# Tuning a strand-rich minibinder against a target helix of mixed charge

The difficulty here is a surface that changes character every few ångströms. One target helix shows acids (Glu51, Asp61), bases (Arg54, Arg65), a greasy spot (Ile55) and small polar residues (Ser58, Asn59, Thr62). Loops beside it add Asn10, Asp38, Pro39 and Val45. A binder must match charge, grease and polarity at close quarters.

The target is 2-iminobutanoate/2-iminopropanoate deaminase from Actinomycetes, of a family that clears reactive enamine and imine intermediates. The binder is an 87-residue minibinder. Everything below is computed, not measured: the structures are models, and the outcomes are predictions of binding based on a model's own confidence in the interface.

Target sequence: MSTELIRLGNALDHGNLPLSAAVRMGGTVHTAGILPIDPSTGEVVGETIEEQARIALSNLDTILRGAGSSLDRVGIVRVYLADIVADLDGFNSVYAEFFARHHPARYALGVALAFPSLKVELQAVASSDSQQ

Starting binder, the first working design: SDLEYARAFPIDDKPFAILTLKDGDAIMARAKKPDDPSATVSTDDYDVDAEFEKDEDGRVDADIVLRNKKTGKESTAEVKGNDVTID

Each mutant is compared with the working design of the moment, and replaces it only if predicted to be better.

## Strand 1 over the helix

The first mutant carries I11N and D25Y. In the working design, the binder's Ile11 rests on the target's Glu51 and Ile55, while its Asp25 hydrogen-bonds to the target's Asn10. In silico, I11N plus D25Y should greatly lower affinity for the target. The model no longer settles on a placement for the binder, so there are no new contacts to read. Asn11 probably suits the greasy Ile55 poorly, but Tyr25 could share the blame. The working design stays.

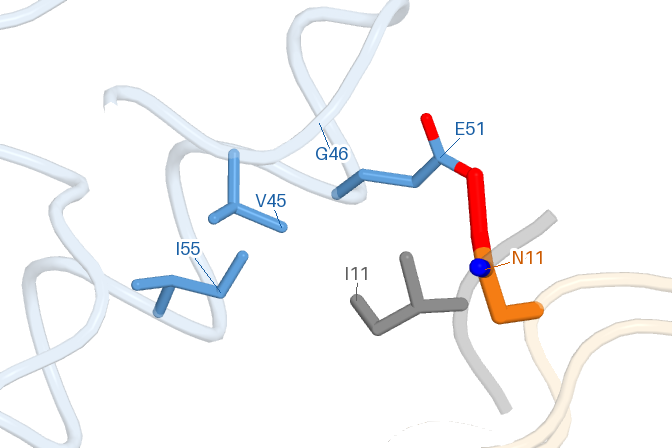
Close-up of I11N, old side chain gray and new one orange, with the target's Val45, Gly46, Glu51 and Ile55 in blue. Only one of the repeated predictions is pictured each time, with dashes for its possible hydrogen bonds; the text counts only contacts that most of the models share.

Next come R7Y and T20P. The binder's Arg7 forms a salt bridge with the target's Asp61 and lies against Phe98, with the target's Arg65 uncomfortably near. Thr20 hydrogen-bonds to the target's Thr62 and touches Arg65. Flag on R7Y with T20P: possible no-op for affinity, as modelled. Tyr7 hydrogen-bonds to Asp61 and reaches Ser58 and Phe98; Pro20 keeps only Thr62. An aromatic ring with a hydroxyl plausibly stands in for the lost charge pair. The pair is not carried forward.

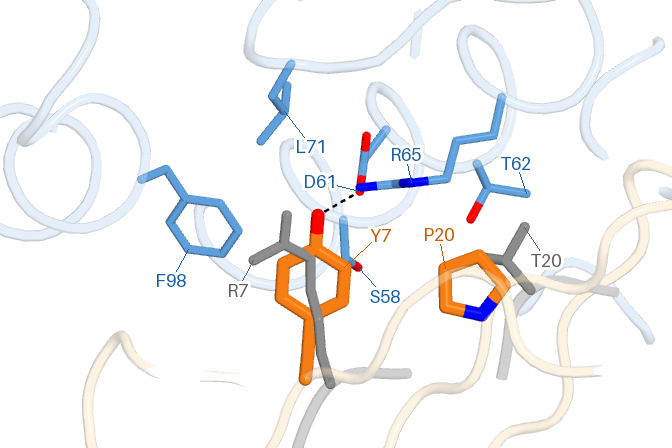
Close-up of R7Y and T20P with the target's Ser58, Asp61, Thr62, Arg65, Leu71 and Phe98.

## Strands 2 and 3, beside Pro39 and Asn59

This mutant combines F16T, I18F and D25Q. The binder's Phe16 touches the target's Val45, Ile18 only grazes Ile55 and Ser58, and Asp25 still bonds to Asn10. Here the three changes are examined together. Binding to the target is predicted to be enhanced by them. Phe18 now covers the target's Pro39, Ser58 and Asn59. Thr16 holds nothing steadily, Gln25 makes only light contact near Asn10, and the binder's Arg30 loses its salt bridge to Asp38. The larger aromatic at 18 may repay those losses, though no mutant isolates it. All three changes enter the working design.

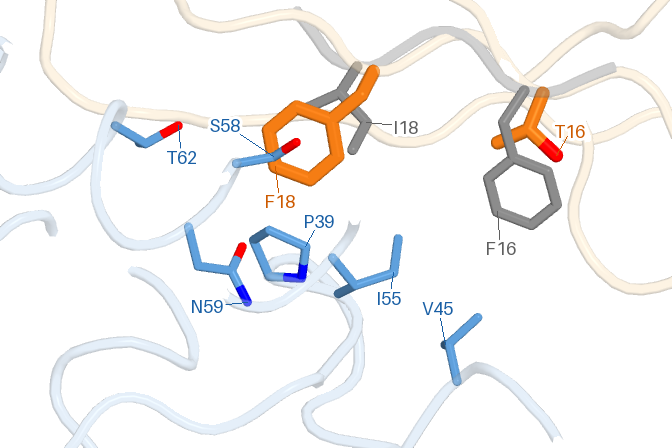
Close-up of I18F and F16T with the target's Pro39, Val45, Ile55, Ser58, Asn59 and Thr62.

R7Y returns, now with I64V. Arg7 again pairs with the target's Asp61 and touches Phe98; Ile64 has no steady target contact. Scored R7Y with I64V. Predicted verdict: neutral. Tyr7 swaps the salt bridge for a hydrogen bond to Asp61 and adds Ser58, while Val64 stays out of the interface. As before, the exchange looks roughly even. The working design is unchanged.

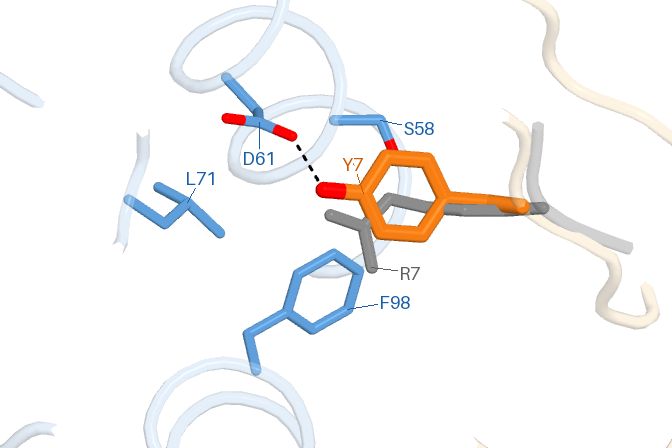
Close-up of R7Y with the target's Ser58, Asp61, Leu71 and Phe98.

The next mutant has F18A and M28T. Phe18 covers the target's Pro39, Ser58 and Asn59; the binder's Met28 sits on Asp38, Val45 and Ile55. In silico, F18A with M28T should strongly lower affinity for the target. The modelled complex loses any dependable arrangement. Both changes remove side-chain bulk, a likely cause, but their shares can't be separated. Neither is kept.

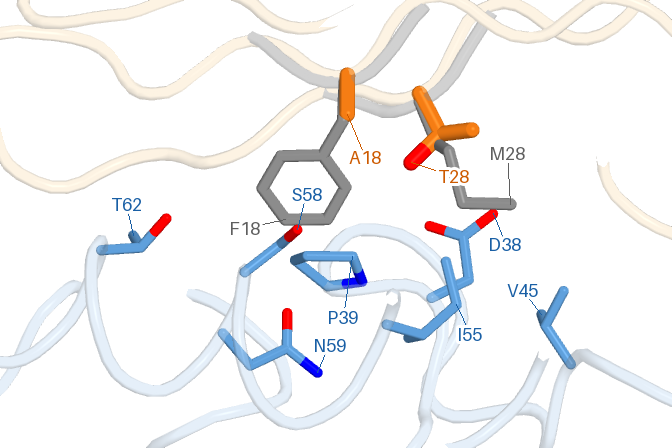
Close-up of M28T and F18A, laid onto the earlier design's pose, with the target's Asp38, Pro39, Val45, Ile55, Ser58, Asn59 and Thr62.

P10G, T20A and Q25K follow. The binder's Pro10 brushes the target's Glu51, Thr20 hydrogen-bonds to Thr62 and rests on Arg65, and Gln25 lightly meets Leu8, Asn10 and Thr62. Flag on this trio: possible affinity loss, and a large one by prediction. No trustworthy pose emerges. Alanine offers less surface than threonine at 20, but with three changes at once the cause stays open. The working design stands.

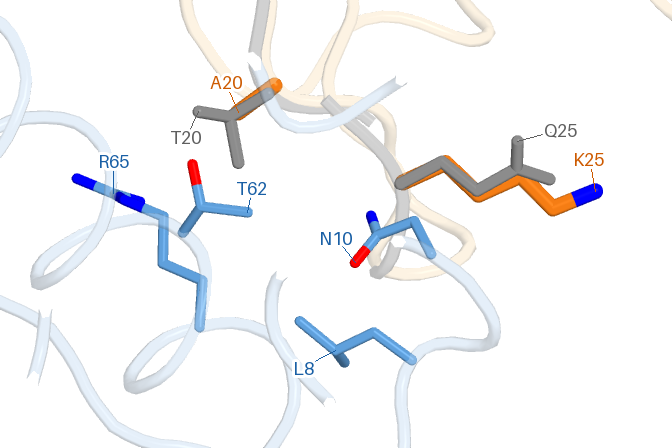
Close-up of T20A and Q25K with the target's Leu8, Asn10, Thr62 and Arg65.

Now F18Y and A26Q. Phe18 has the contacts described above, and the binder's small Ala26 rests on the target's Pro39. Here F18Y with A26Q is examined. Binding to the target is predicted to be severely diminished by it. The model can't place the mutant reliably. Glutamine is larger and more polar than the alanine it replaces beside Pro39, which may hurt; the added hydroxyl at 18 is the other suspect. Both are dropped.

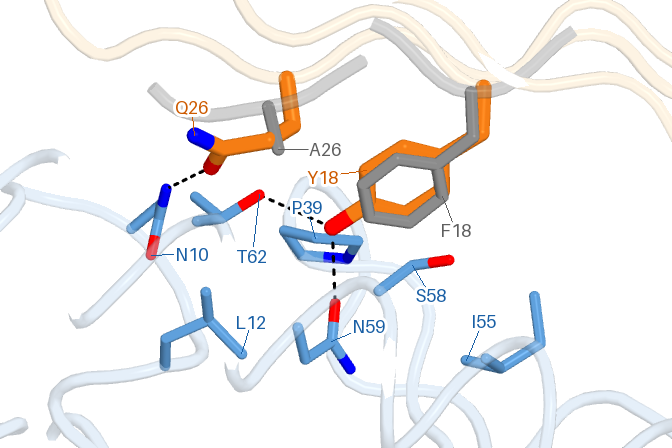
Close-up of F18Y and A26Q with the target's Asn10, Leu12, Pro39, Ile55, Ser58, Asn59 and Thr62.

## The Thr62–Arg65 end and the Asp61 pocket

T20P is back, this time with A26G. Thr20 offers its hydrogen bond to the target's Thr62 plus contact with Arg65; Ala26 touches Pro39. Scored T20P with A26G. Predicted verdict: gain. Pro20 lies against the target's Asp61, Thr62 and Arg65, and Gly26 makes only faint contact. The binder's Glu4 and Tyr5 let go of Arg65. Proline's compact nonpolar surface seems to make up for the lost hydrogen bond, though Gly26 may contribute. Both changes are carried forward.

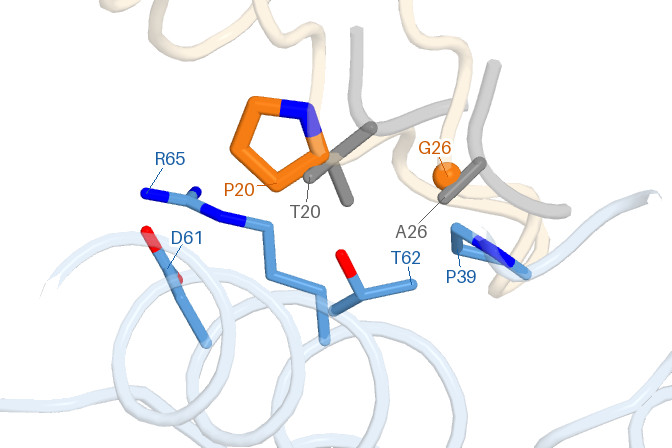
Close-up of T20P and A26G with the target's Pro39, Asp61, Thr62 and Arg65.

The following mutant joins R7H and F18L. Arg7 has its salt bridge to the target's Asp61 and its contact with Phe98; Phe18 covers Pro39 and Ser58. In silico, R7H with F18L should markedly lower affinity for the target. This time the pose is readable: His7 hydrogen-bonds to Asp61 and touches Ser58 and Phe98, while Leu18 keeps Ser58 but loses Pro39. Leucine's smaller, non-aromatic side chain may matter, yet these contacts don't account for so large a drop. The working design remains.

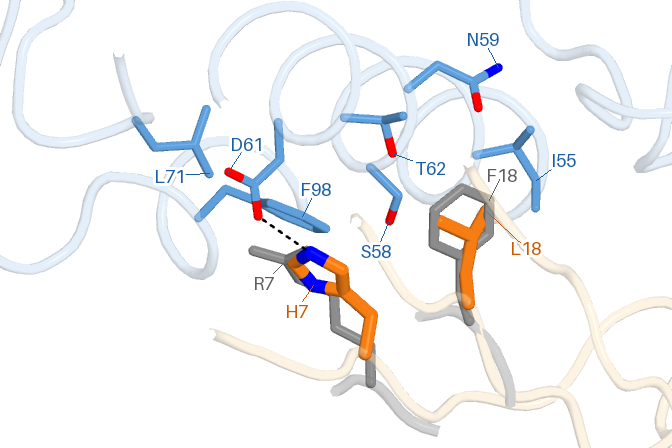
Close-up of R7H and F18L with the target's Ile55, Ser58, Asn59, Asp61, Thr62, Leu71 and Phe98.

## The Arg54–Ile55 and Val45 surface

F9R and M28R are made together. The binder's Phe9 lies on the target's Arg54 and Ile55; Met28 touches Asp38, Val45 and Ile55. Flag on F9R with M28R: possible affinity loss, predicted to be heavy. The docked arrangement dissolves. Arg9 would bring positive charge to the target's Arg54, a probable clash of like charges. Neither change is retained.

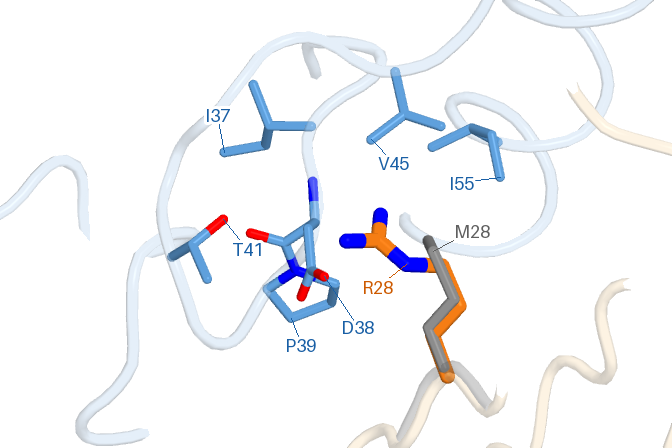
Close-up of M28R, laid onto the earlier design's pose, with the target's Ile37, Asp38, Pro39, Thr41, Val45 and Ile55.

R7K comes with D23F. Arg7 still holds the target's Asp61 and Phe98, and the binder's Asp23 skims Gly66. Here R7K with D23F is examined. Binding to the target is, by prediction, much diminished by it. No pose can be relied on. Lysine keeps the positive charge, so charge alone doesn't explain the result; the bulky Phe23 may be at fault. The working design is kept.

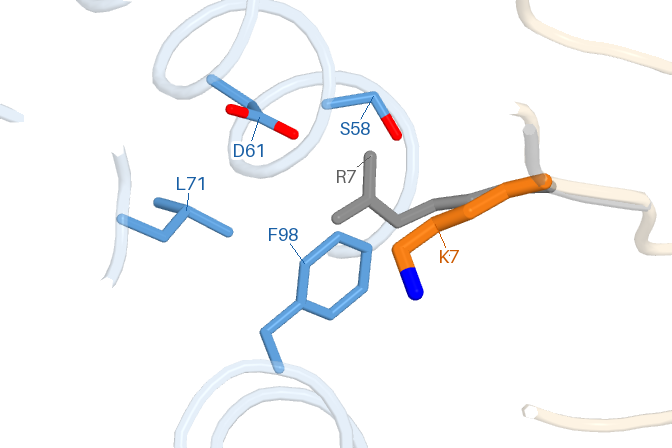
Close-up of R7K with the target's Ser58, Asp61, Leu71 and Phe98.

F9P is paired with M28T. Phe9 and Met28 have the same greasy contacts as before, on the target's Arg54 and Ile55 and on its Asp38, Val45 and Ile55. Scored F9P with M28T. Predicted verdict: loss, and a big one. The model again fails to commit to an interface. Losing an aromatic ring and a long nonpolar side chain together probably strips cover from Ile55. The working design holds.

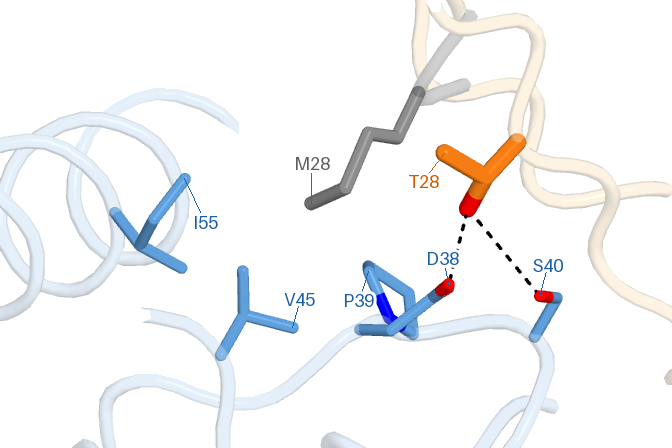
Close-up of M28T with the target's Asp38, Pro39, Ser40, Val45 and Ile55.

## Asp61 and Arg65 again

R7Y now appears with I86V. Arg7 makes its salt bridge to the target's Asp61 and touches Phe98; Ile86 has no steady target contact. In silico, R7Y with I86V should raise affinity for the target. Tyr7 hydrogen-bonds to Asp61 and meets Ser58 and Phe98, Phe18 regains the target's Asn59, and Val86 stays remote. Tyrosine may fit better beside Pro20 and Phe18 than it did in earlier backgrounds, but Val86 can't be excluded. Both join the working design.

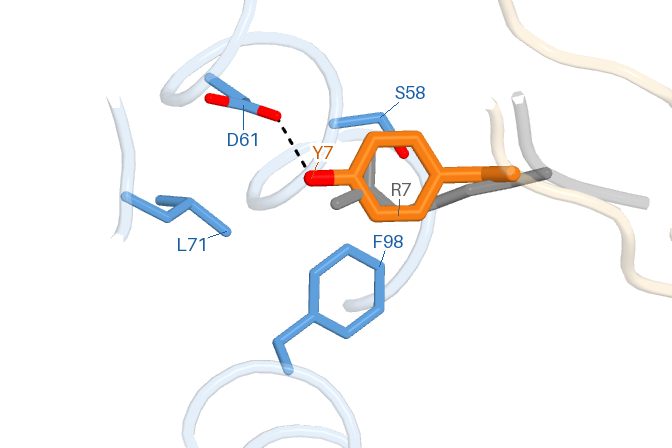
Close-up of R7Y with the target's Ser58, Asp61, Leu71 and Phe98.

I11E and P20Q are next. Ile11 rests on the target's Glu51 and Ile55, Pro20 on Asp61, Thr62 and Arg65. Flag on I11E with P20Q: possible affinity loss, computed as severe. The placement becomes unreliable. Glu11 would set negative charge against the target's Glu51, a likely repulsion, with the effect of Gln20 unresolved. Both are set aside.

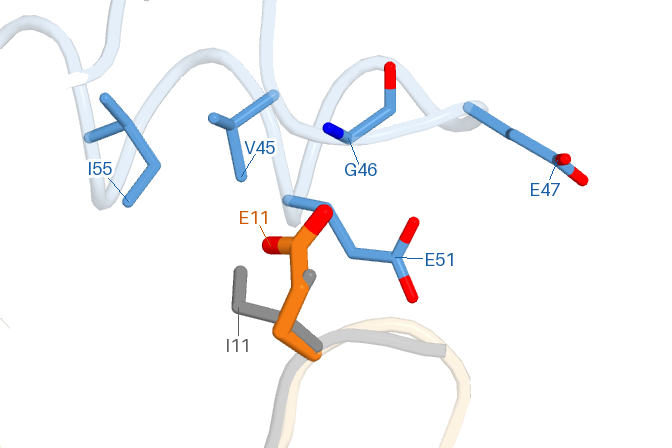
Close-up of I11E, laid onto the earlier design's pose, with the target's Val45, Gly46, Glu47, Glu51 and Ile55.

Another mutant has Y7I, D13K and P20E. Tyr7 bonds to the target's Asp61 and touches Ser58 and Phe98, the binder's Asp13 grazes Glu51, and Pro20 sits as before. Here the trio is examined. Binding to the target is predicted to be badly diminished by it. No stable pose results. Isoleucine can't hydrogen-bond to Asp61 through its side chain, one plausible reason among three changes. The working design stays put.

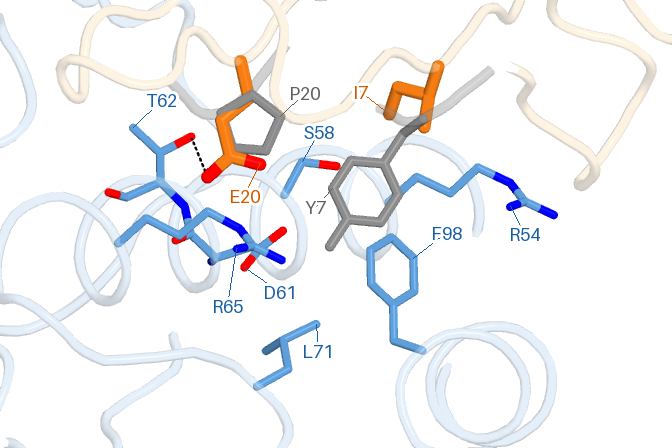
Close-up of P20E and Y7I with the target's Arg54, Ser58, Asp61, Thr62, Arg65, Leu71 and Phe98.

Y5Q, P37K and E56K are tried together. The binder's Tyr5 touches the target's Arg65; Pro37 and Glu56 have no steady target contact. Scored Y5Q, P37K and E56K. Predicted verdict: gain. Gln5 still touches Arg65, the two lysines remain outside the interface, and Ile11 picks up the target's Val45. Those contacts hardly explain the improvement, and no single change can claim it. All three are carried forward.

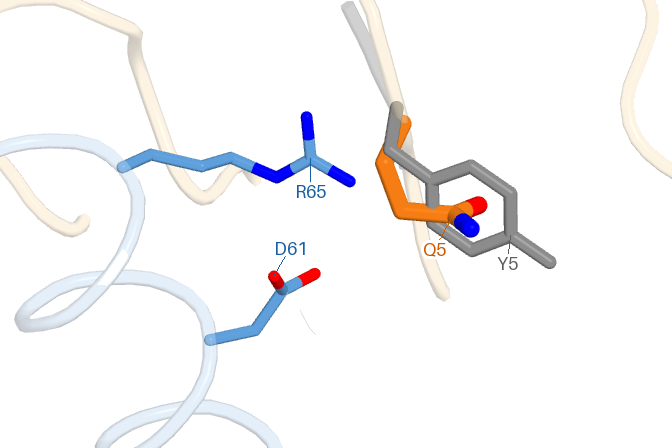
Close-up of Y5Q with the target's Asp61 and Arg65.

The last mutant makes Y7R and P20N. Tyr7 and Pro20 have the contacts already given, around the target's Asp61. In silico, Y7R with P20N should sharply lower affinity for the target. Arg7 regains the salt bridge to Asp61 and keeps Phe98 but drops Ser58. Asn20 hydrogen-bonds to Thr62 and to the backbone of Ser58. Elsewhere, Ile11 loses Val45 and the backbone of the binder's Gly24 loses its hydrogen bond to Asn10. Those losses fit the direction, but not obviously the size. Neither change is kept.

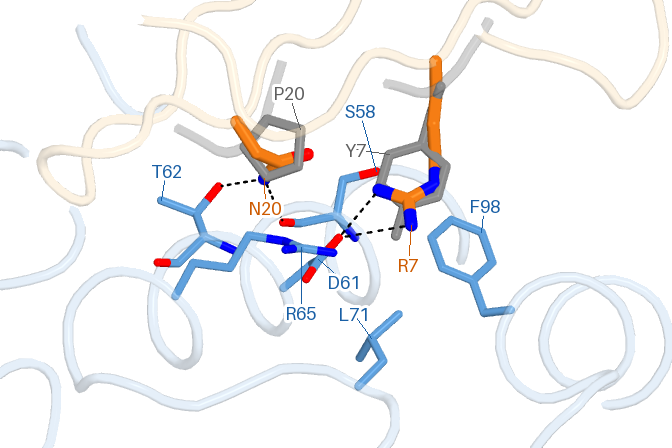
Close-up of Y7R and P20N with the target's Ser58, Asp61, Thr62, Arg65, Leu71 and Phe98.

The best design is therefore the one carrying Y5Q, P37K and E56K on top of the earlier accepted changes. It is predicted to bind far better than the start.

Final binder: SDLEQAYAFPIDDKPTAFLPLKDGQGIMARAKKPDDKSATVSTDDYDVDAEFEKDKDGRVDADIVLRNKKTGKESTAEVKGNDVTVD

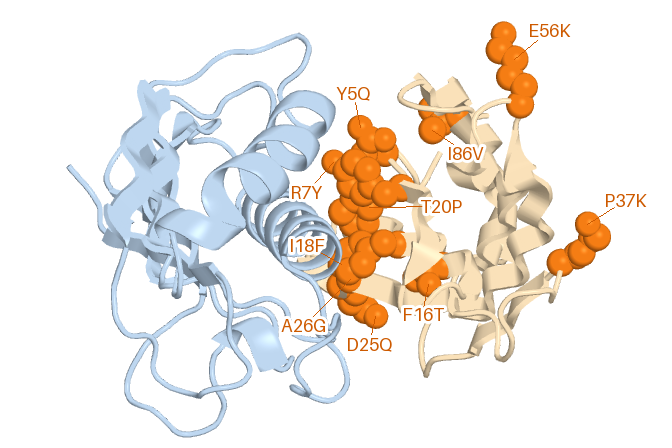
The whole final complex, target pale blue and binder pale orange, with side chains that differ from the start as orange spheres.

## What this target wants from a binder

Every mutant combined changes, so these lessons are what the predictions favor, not proven single effects.

Over the target's Ile55, they favor grease: Phe9, Ile11 and Met28. Every polar or charged replacement there came with a large predicted loss, as did proline at 9. Avoid placing positive charge by Arg54 or negative charge by Glu51.

At position 18, phenylalanine is favored against the target's Pro39, Ser58 and Asn59; mutants with alanine, leucine or tyrosine all fell. Position 26, next door, seems to want a small residue.

At position 7, the need is a partner for the target's Asp61 that also touches Phe98. Tyrosine does both, and arginine served in earlier designs. Mutants with histidine, lysine or isoleucine did badly, always with another change present.

At position 20, proline is favored beside Thr62 and Arg65, and threonine was workable. Alanine, glutamine, glutamate and asparagine all appeared in losing mutants, so an extra hydrogen bond there is no guarantee.

Around the edge, the final model has Glu4 pairing with the target's Arg65 and Arg59 with its Glu97, while the backbones of Asp12 and Gly24 hydrogen-bond to Glu51 and Asn10. These are worth preserving, though none was tested directly.